Student: What kind of surface does this minibinder cover on its target, a bacterial HIT domain-containing protein?

Tutor: A largely hydrophobic one, formed by several strands, a neighbouring helix and nearby loops. All the structures and effects on binding we discuss are computed, not measured.

Student: The target sequence is: MSFSLHPTLKKDCIELGQLELCRVLLMNDSQFPWLILVPKRENITEIHQLSTTDQQQLIRESSFIAEKLAGLFQADKMNIAALGNMVPQLHIHHVVRYKTDKA

The 75-residue starting binder is: NEEEKIAMIKELLVQVRKYIAELEELMGDTEEVRSLERTVEKLVDLHEGGKITSTQTIIALFAVDAIVLVKLASQ

Backbone model:
Amino acid sequence: MSFSLHPTLKKDCIELGQLELCRVLLMNDSQFPWLILVPKRENITEIHQLSTTDQQQLIRESSFIAEKLAGLFQADKMNIAALGNMVPQLHIHHVVRYKTDKA
Amino acid sequence: NEEEKIAMIKELLVQVRKYIAELEELMGDTEEVRSLERTVEKLVDLHEGGKITSTQTIIALFAVDAIVLVKLASQ
């Protein structure tokens, strides 16, 4: 069975490419530097549903993306989260934040 | 400022296109390579059309550059 990206993510994001496990997306409507990673696995809504090997690979790819973004934008923090209740497909936000950002 | 962002976009485009060309030399004219080329051209079109900001374009091109470098390293 083949993986497909949830329609809402397709609509709201620009697909940039893929790593070994994840599709890499740009959040189109954001005032912050914001990338999203989506593991290319069918019927996965939560990290704990991934195999142990895929969980490890997800962290490697997330860390790689976070390091690149933080360096490029001189981030004070990276906010990394699997958030939201409207799109069930697992997607991991990576957002650059600064101490001067409003909450 | 916007002038600095435009300059960075131009530099990133040169670099990304160079690395994609290197990847094509190693892998051949594959769907994987063609997809990366299409993505770069889509980003340029979106930016020129005002659909994404210069900051978003920089993020996107930097991400594509990183993806291509990972693929080059695995060859």

The first step is Thr39Val, in the binder's second helix, where threonine rests against target Leu16. What happens?

Tutor: Predicted affinity is about the same, so the starting design remains the running best. Valine also rests against Leu16. The two side chains have similar shapes, which suggests the hydroxyl contributes little.

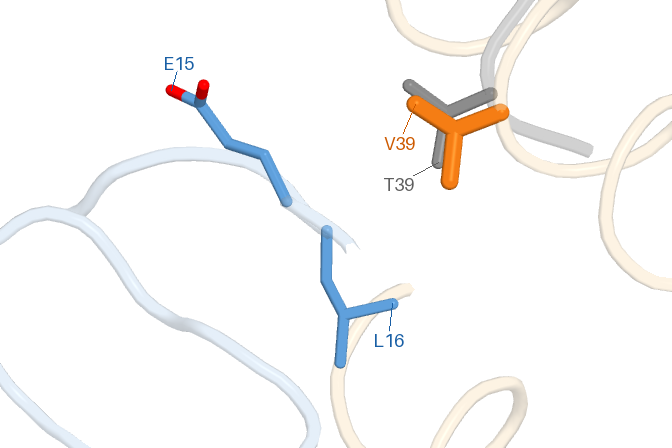
Thr39Val beside target Glu15 and Leu16, with the old side chain gray, the new one orange and target residues blue. The close-ups each come from a single predicted structure, whose polar contacts are dashed; the discussion ignores those that don't recur across predictions.

Student: What about Ala63Gly with Lys71Tyr, both in the third helix? Ala63 grazes target Leu16 and Leu35, and Lys71 just reaches target Gln18.

Tutor: The pair is expected to reduce affinity greatly and is dropped. Gly63 grazes only Leu16, while Tyr71 hydrogen-bonds to the Gln18 backbone. Binder Ile67 and Val70 gain target Leu16 and Leu19 respectively, but binder Leu46 loses target Ile14. Glycine may loosen the helix, though the two effects cannot be separated.

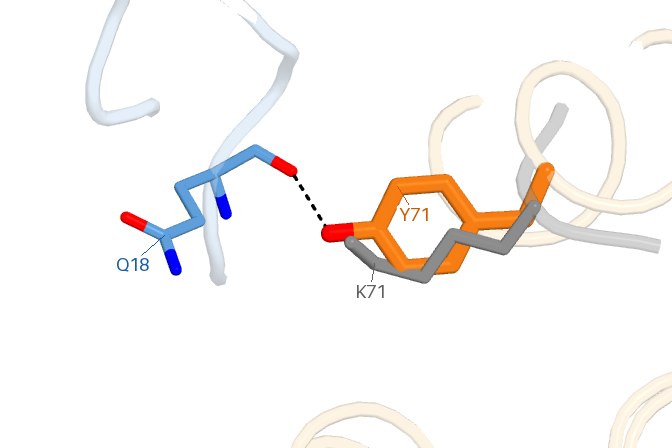
Lys71Tyr beside target Gln18.

Student: And Lys51Tyr with Ala63Pro? Lys51, in a binder loop, brushes target Asn28, and Ala63 has those light contacts with Leu16 and Leu35.

Tutor: This is a far poorer predicted binder, with no reliable placement on the target. Proline lacks the backbone hydrogen that a helix uses for bonding, so it is a plausible culprit, but the tyrosine could contribute.

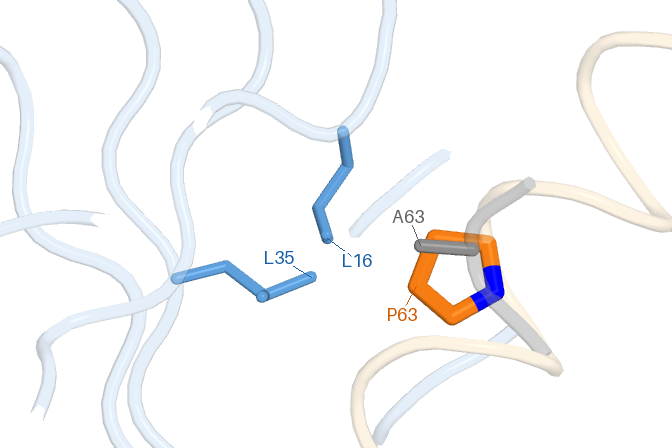
Ala63Pro with target Leu16 and Leu35.

Student: Next is Ile59Gln with Ile67Tyr, in the third helix. Ile59 sits against target Leu26, Pro33, Leu35 and Phe73, and Ile67 against target Gly17 and Val24.

Tutor: The variant is expected to be a much weaker binder, and its bound position is uncertain. A long polar side chain among hydrophobic residues could be costly, as could a bulky ring near the target's strands. Neither can be blamed alone.

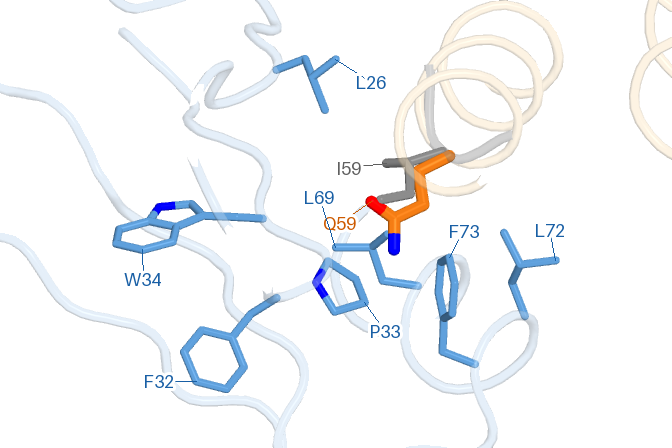
Ile59Gln laid onto the earlier design's pose, among target residues including Leu26, Pro33 and Phe73.

Student: Leu43, in the second helix, leans on target Leu16. How does Leu43Phe fare?

Tutor: It is expected to reduce affinity sharply. The ring reaches both target Ile14 and Leu16, but binder Ala60 loses its contact with Leu16. The extra bulk may disturb how the adjacent helix seats, so a residue can touch more while the design suffers.

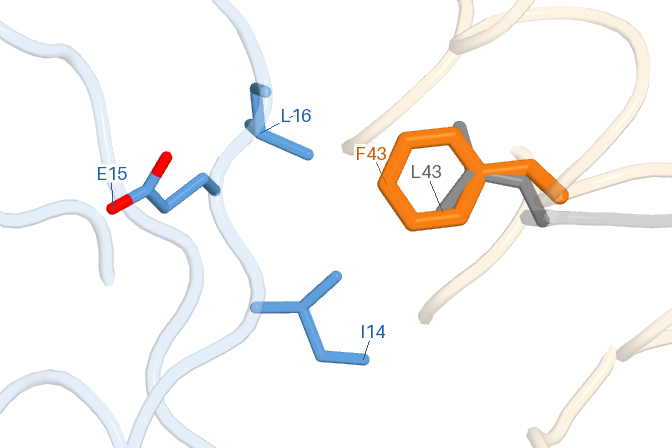
Leu43Phe beside target Ile14, Glu15 and Leu16.

Student: Its neighbour Lys42 only skims target Ile14 and Glu15. What does reversing the charge with Lys42Glu do?

Tutor: Expected affinity is essentially unchanged. Glu42 makes no lasting contact with the target, so any attraction between the lysine and Glu15 probably matters little.

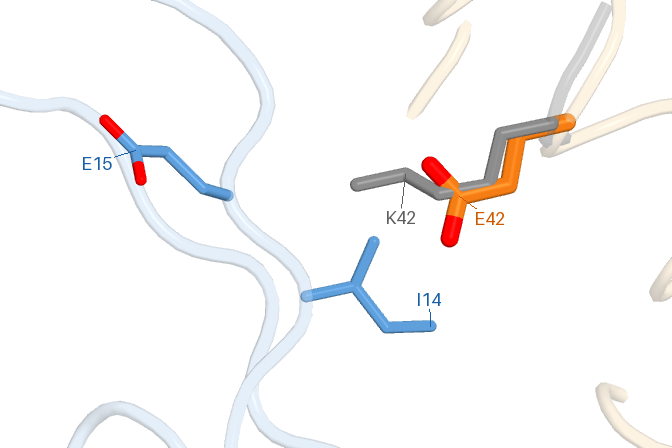
Lys42Glu with target Ile14 and Glu15.

Student: And Lys42His, replacing that same lightly touching lysine?

Tutor: It is a comparable predicted binder. Histidine has no steady partner on the target either, consistent with a tolerant position at the rim. The starting design is still the running best.

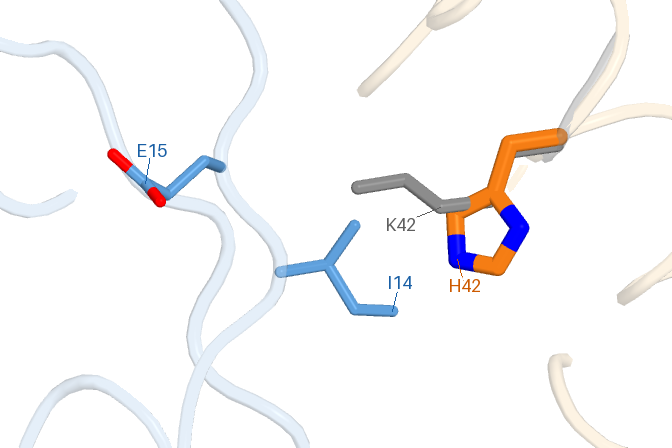
Lys42His with target Ile14 and Glu15.

Student: In the third helix, Ala60 lies against target Leu16. What follows from Ala60Glu?

Tutor: A far poorer predicted binder, for which no dependable bound arrangement emerges. The likely difficulty is fitting a larger, charged group against a hydrophobic strand, where it would shed water without finding a partner.

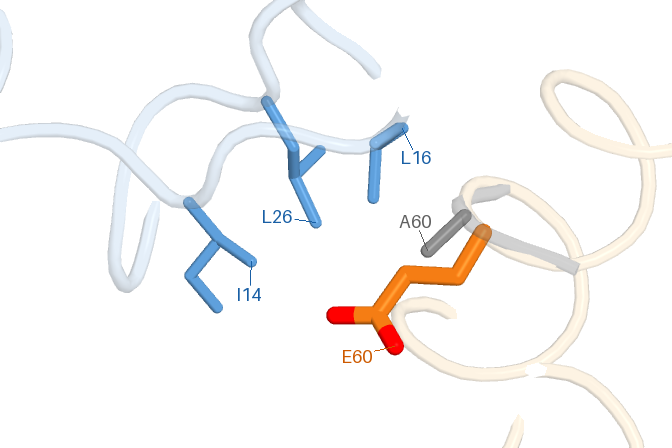
Ala60Glu with target Ile14, Leu16 and Leu26.

Student: What about Ala63Leu, given that the alanine hardly reaches target Leu16 and Leu35?

Tutor: That is expected to be a weaker binder. Leucine does settle against both residues, but binder Ile59 loses Leu35. The two binder side chains may be competing for the same space.

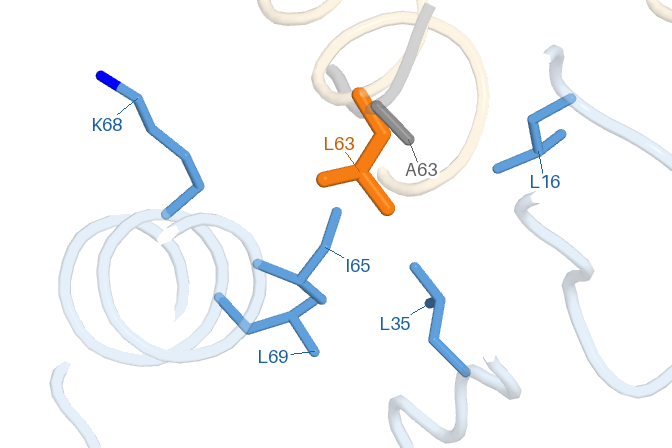
Ala63Leu among target Leu16, Leu35, Ile65, Lys68 and Leu69.

Student: Ile67Val trims the side chain that covers target Gly17 and Val24. What is the result?

Tutor: It is expected to reduce affinity, so it is left behind too. Valine meets target Gln18 and Leu19 instead. Binder Ala63 gains target Leu35 and binder Val70 gains Leu19, while binder Leu46 loses target Ile14. Isoleucine's extra carbon may be needed to reach Val24.

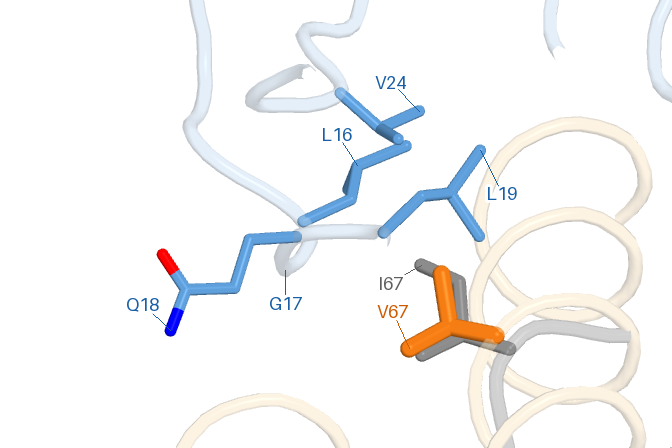
Ile67Val beside target Gly17, Gln18, Leu19 and Val24.

Student: Now Ile59Thr, where isoleucine contacts target Leu26, Pro33, Leu35 and Phe73. How does it compare?

Tutor: It is expected to enhance affinity greatly and becomes the running best. Threonine keeps all those partners, and binder Ile58, Ala60 and Ala63 gain target Phe73, Leu26 and Leu35 respectively. Threonine branches like isoleucine but is smaller, which probably lets the surrounding helix sit closer. The contacts show no specific role for its hydroxyl.

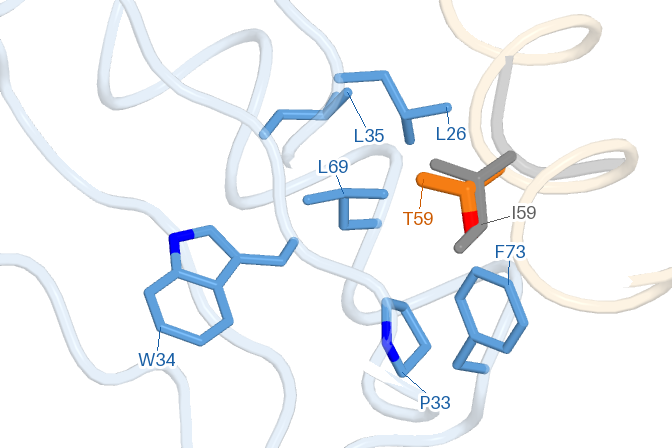
Ile59Thr among target Leu26, Pro33, Leu35 and Phe73.

Student: From that design, with Thr59 touching the same cluster, what does Thr59Ala do?

Tutor: It gives a poorer predicted binder, so threonine stays. Alanine retains only target Phe73, and binder Ala63 loses target Leu35. A lone methyl group seems too small to fill this site.

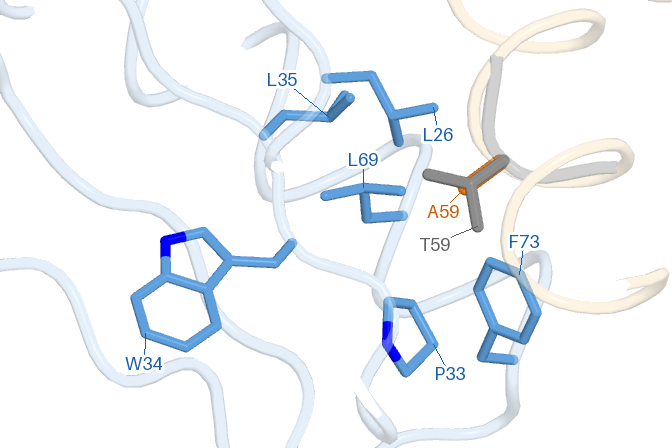
Thr59Ala among target Leu26, Pro33, Leu35 and Phe73.

Student: Binder Ala60 now rests on target Leu16 and Leu26. What about Ala60Gly?

Tutor: Predicted affinity holds roughly level, and alanine is kept. Glycine only brushes those leucines, and binder Gln56 loses a hydrogen bond to the backbone of target Met27. However, binder Leu43 gains target Ile14 and binder Val64 gains Leu16, which may offset the losses.

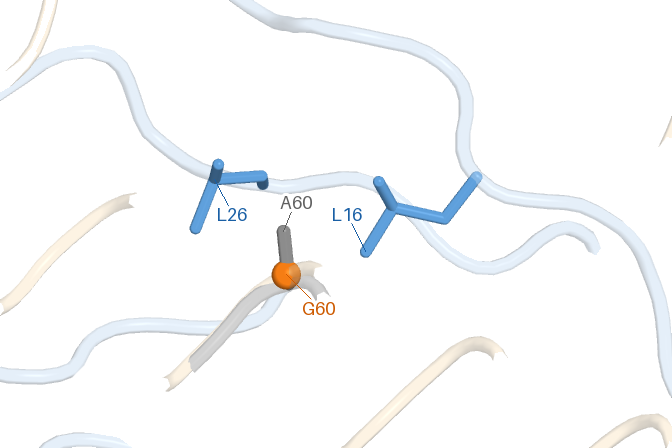
Ala60Gly beside target Leu16 and Leu26.

Student: In the second helix, Leu36 makes a glancing contact with target Leu16. What does Leu36Val do?

Tutor: The variant is expected to bind about as well, leaving the running best unchanged. Valine has no persistent target contact, so the original touch probably adds little.

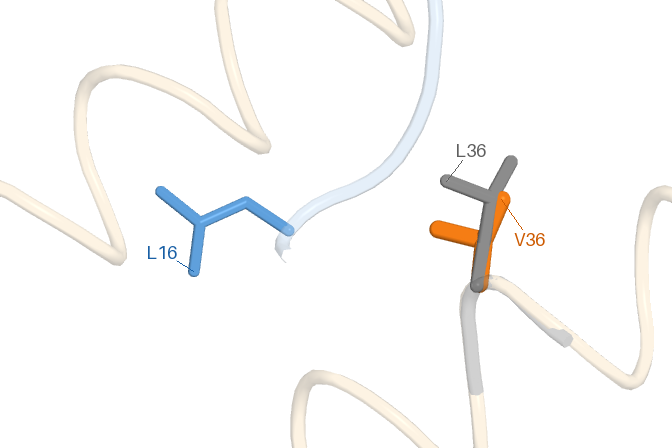
Leu36Val with target Leu16.

Student: And Leu43Gln, at the leucine that lies on target Leu16?

Tutor: This is expected to be a weaker binder and is not kept. Glutamine only skims target Ile14, Leu16 and Leu26. Binder Leu46 loses Ile14 and binder Ala60 loses Leu26, although binder Met8 and Ile58 gain target Leu72. A polar amide probably suits this hydrophobic patch less well than leucine.

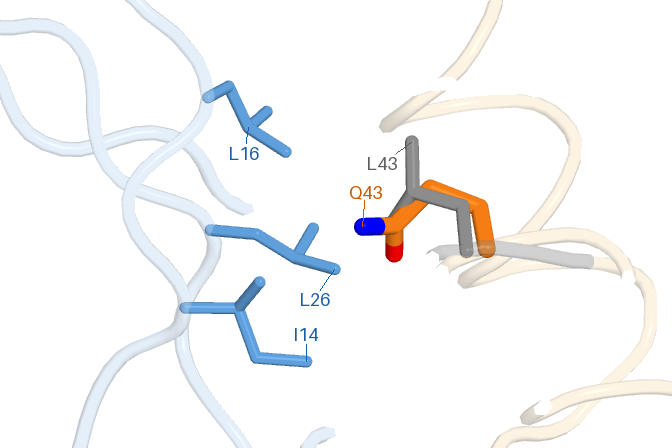
Leu43Gln beside target Ile14, Leu16 and Leu26.

Student: The next step pairs Tyr19Ser, in the binder's first helix, with Thr53Asn, in a loop. Neither old residue touches the target steadily. What happens?

Tutor: The result is a better predicted binder, and both substitutions join Thr59 in the running best. Ser19 still has no steady contact, and Asn53 merely grazes target Ser30. These contacts do not explain the gain, and neither substitution can be credited alone.

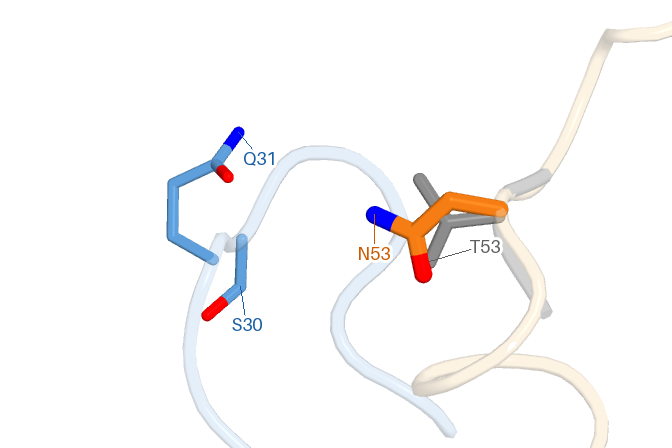
Thr53Asn beside target Ser30 and Gln31.

Student: Binder Ile67 still covers target Gly17 and Val24. How does Ile67Phe do?

Tutor: It is expected to reduce affinity greatly, so isoleucine stays. The ring keeps both partners and adds target Leu16 and Leu19. Binder Thr55 gains target Phe73, but binder Ala63 loses target Leu35. The ring may prop part of the helix away. Together with the valine result, this suggests a narrow size preference.

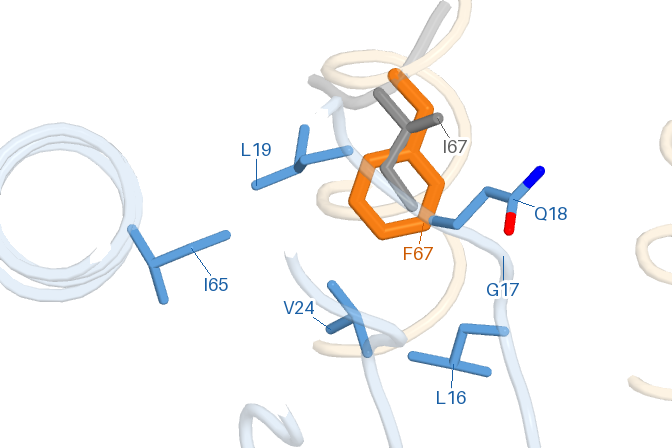
Ile67Phe among target Leu16, Gly17, Leu19 and Val24.

Student: And Ala60Asp, where the alanine rests on target Leu16 and Leu26?

Tutor: The variant is expected to be a much weaker binder, with no trustworthy placement on the target, and is dropped. As with glutamate, a charged group probably fits badly in a tight hydrophobic spot that accepts alanine or glycine.

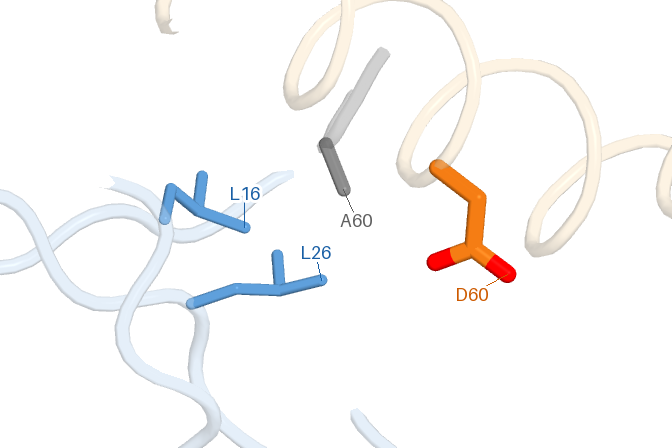
Ala60Asp with target Leu16 and Leu26.

Student: Further along the binder's third helix, Ala66 touches target Phe64. What does Ala66Leu do?

Tutor: It is expected to enhance affinity and joins the running best. Leucine keeps Phe64 and reaches target Lys68, while binder Phe62 gains target Leu69. There seems to be room along the target's helix for a longer hydrophobic side chain, which can lie against both an aromatic ring and lysine's hydrocarbon stem.

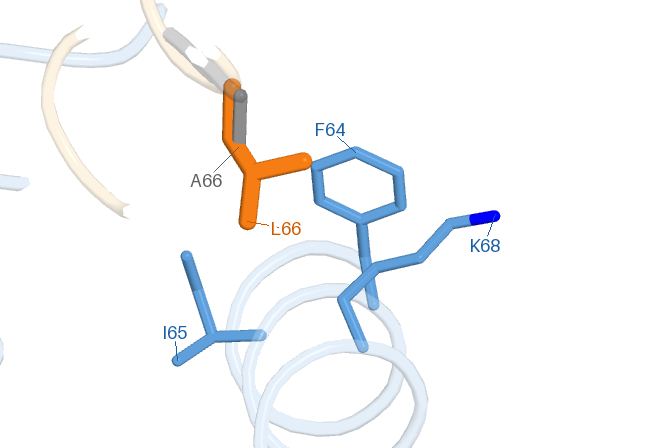
Ala66Leu beside target Phe64, Ile65 and Lys68.

Student: Which design is best overall?

Tutor: The one carrying Tyr19Ser, Thr53Asn, Ile59Thr and Ala66Leu, which is expected to be a far stronger binder than the start. Its sequence is: NEEEKIAMIKELLVQVRKSIAELEELMGDTEEVRSLERTVEKLVDLHEGGKINSTQTITALFAVDLIVLVKLASQ

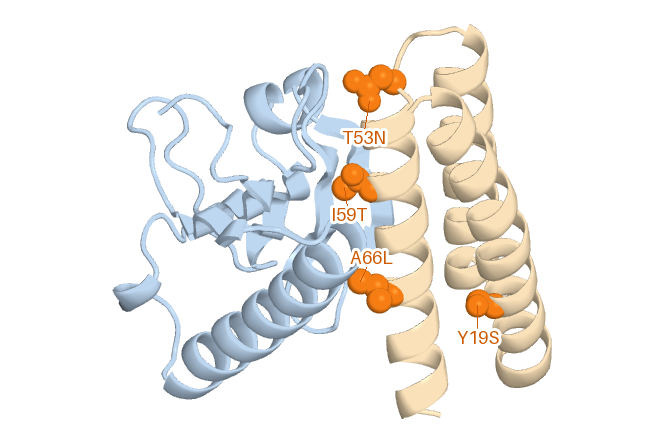
The final complex, with the target pale blue, the binder pale orange and side chains that differ from the start as orange spheres.

Student: What does this target want from a binder?

Tutor: The predictions favor a closely seated third helix with side chains sized to each site. That means threonine at binder position 59, against target Leu26, Pro33, Leu35 and Phe73; a tiny, uncharged residue at 60; alanine at 63; and isoleucine at 67, over target Gly17 and Val24. Binder Phe62 and Leu66 cover the target's helix, while binder Leu43 and Leu46 cover target Leu16 and Ile14. Binder positions 36, 39 and 42 tolerate the substitutions tried.

The predictions disfavor acidic residues at 60, phenylalanine at 43 or 67, glutamine at 43, leucine at 63, and trimming 59 to alanine or 67 to valine. They favor side chains that let their neighbours fit as well, even over those that touch more of the target.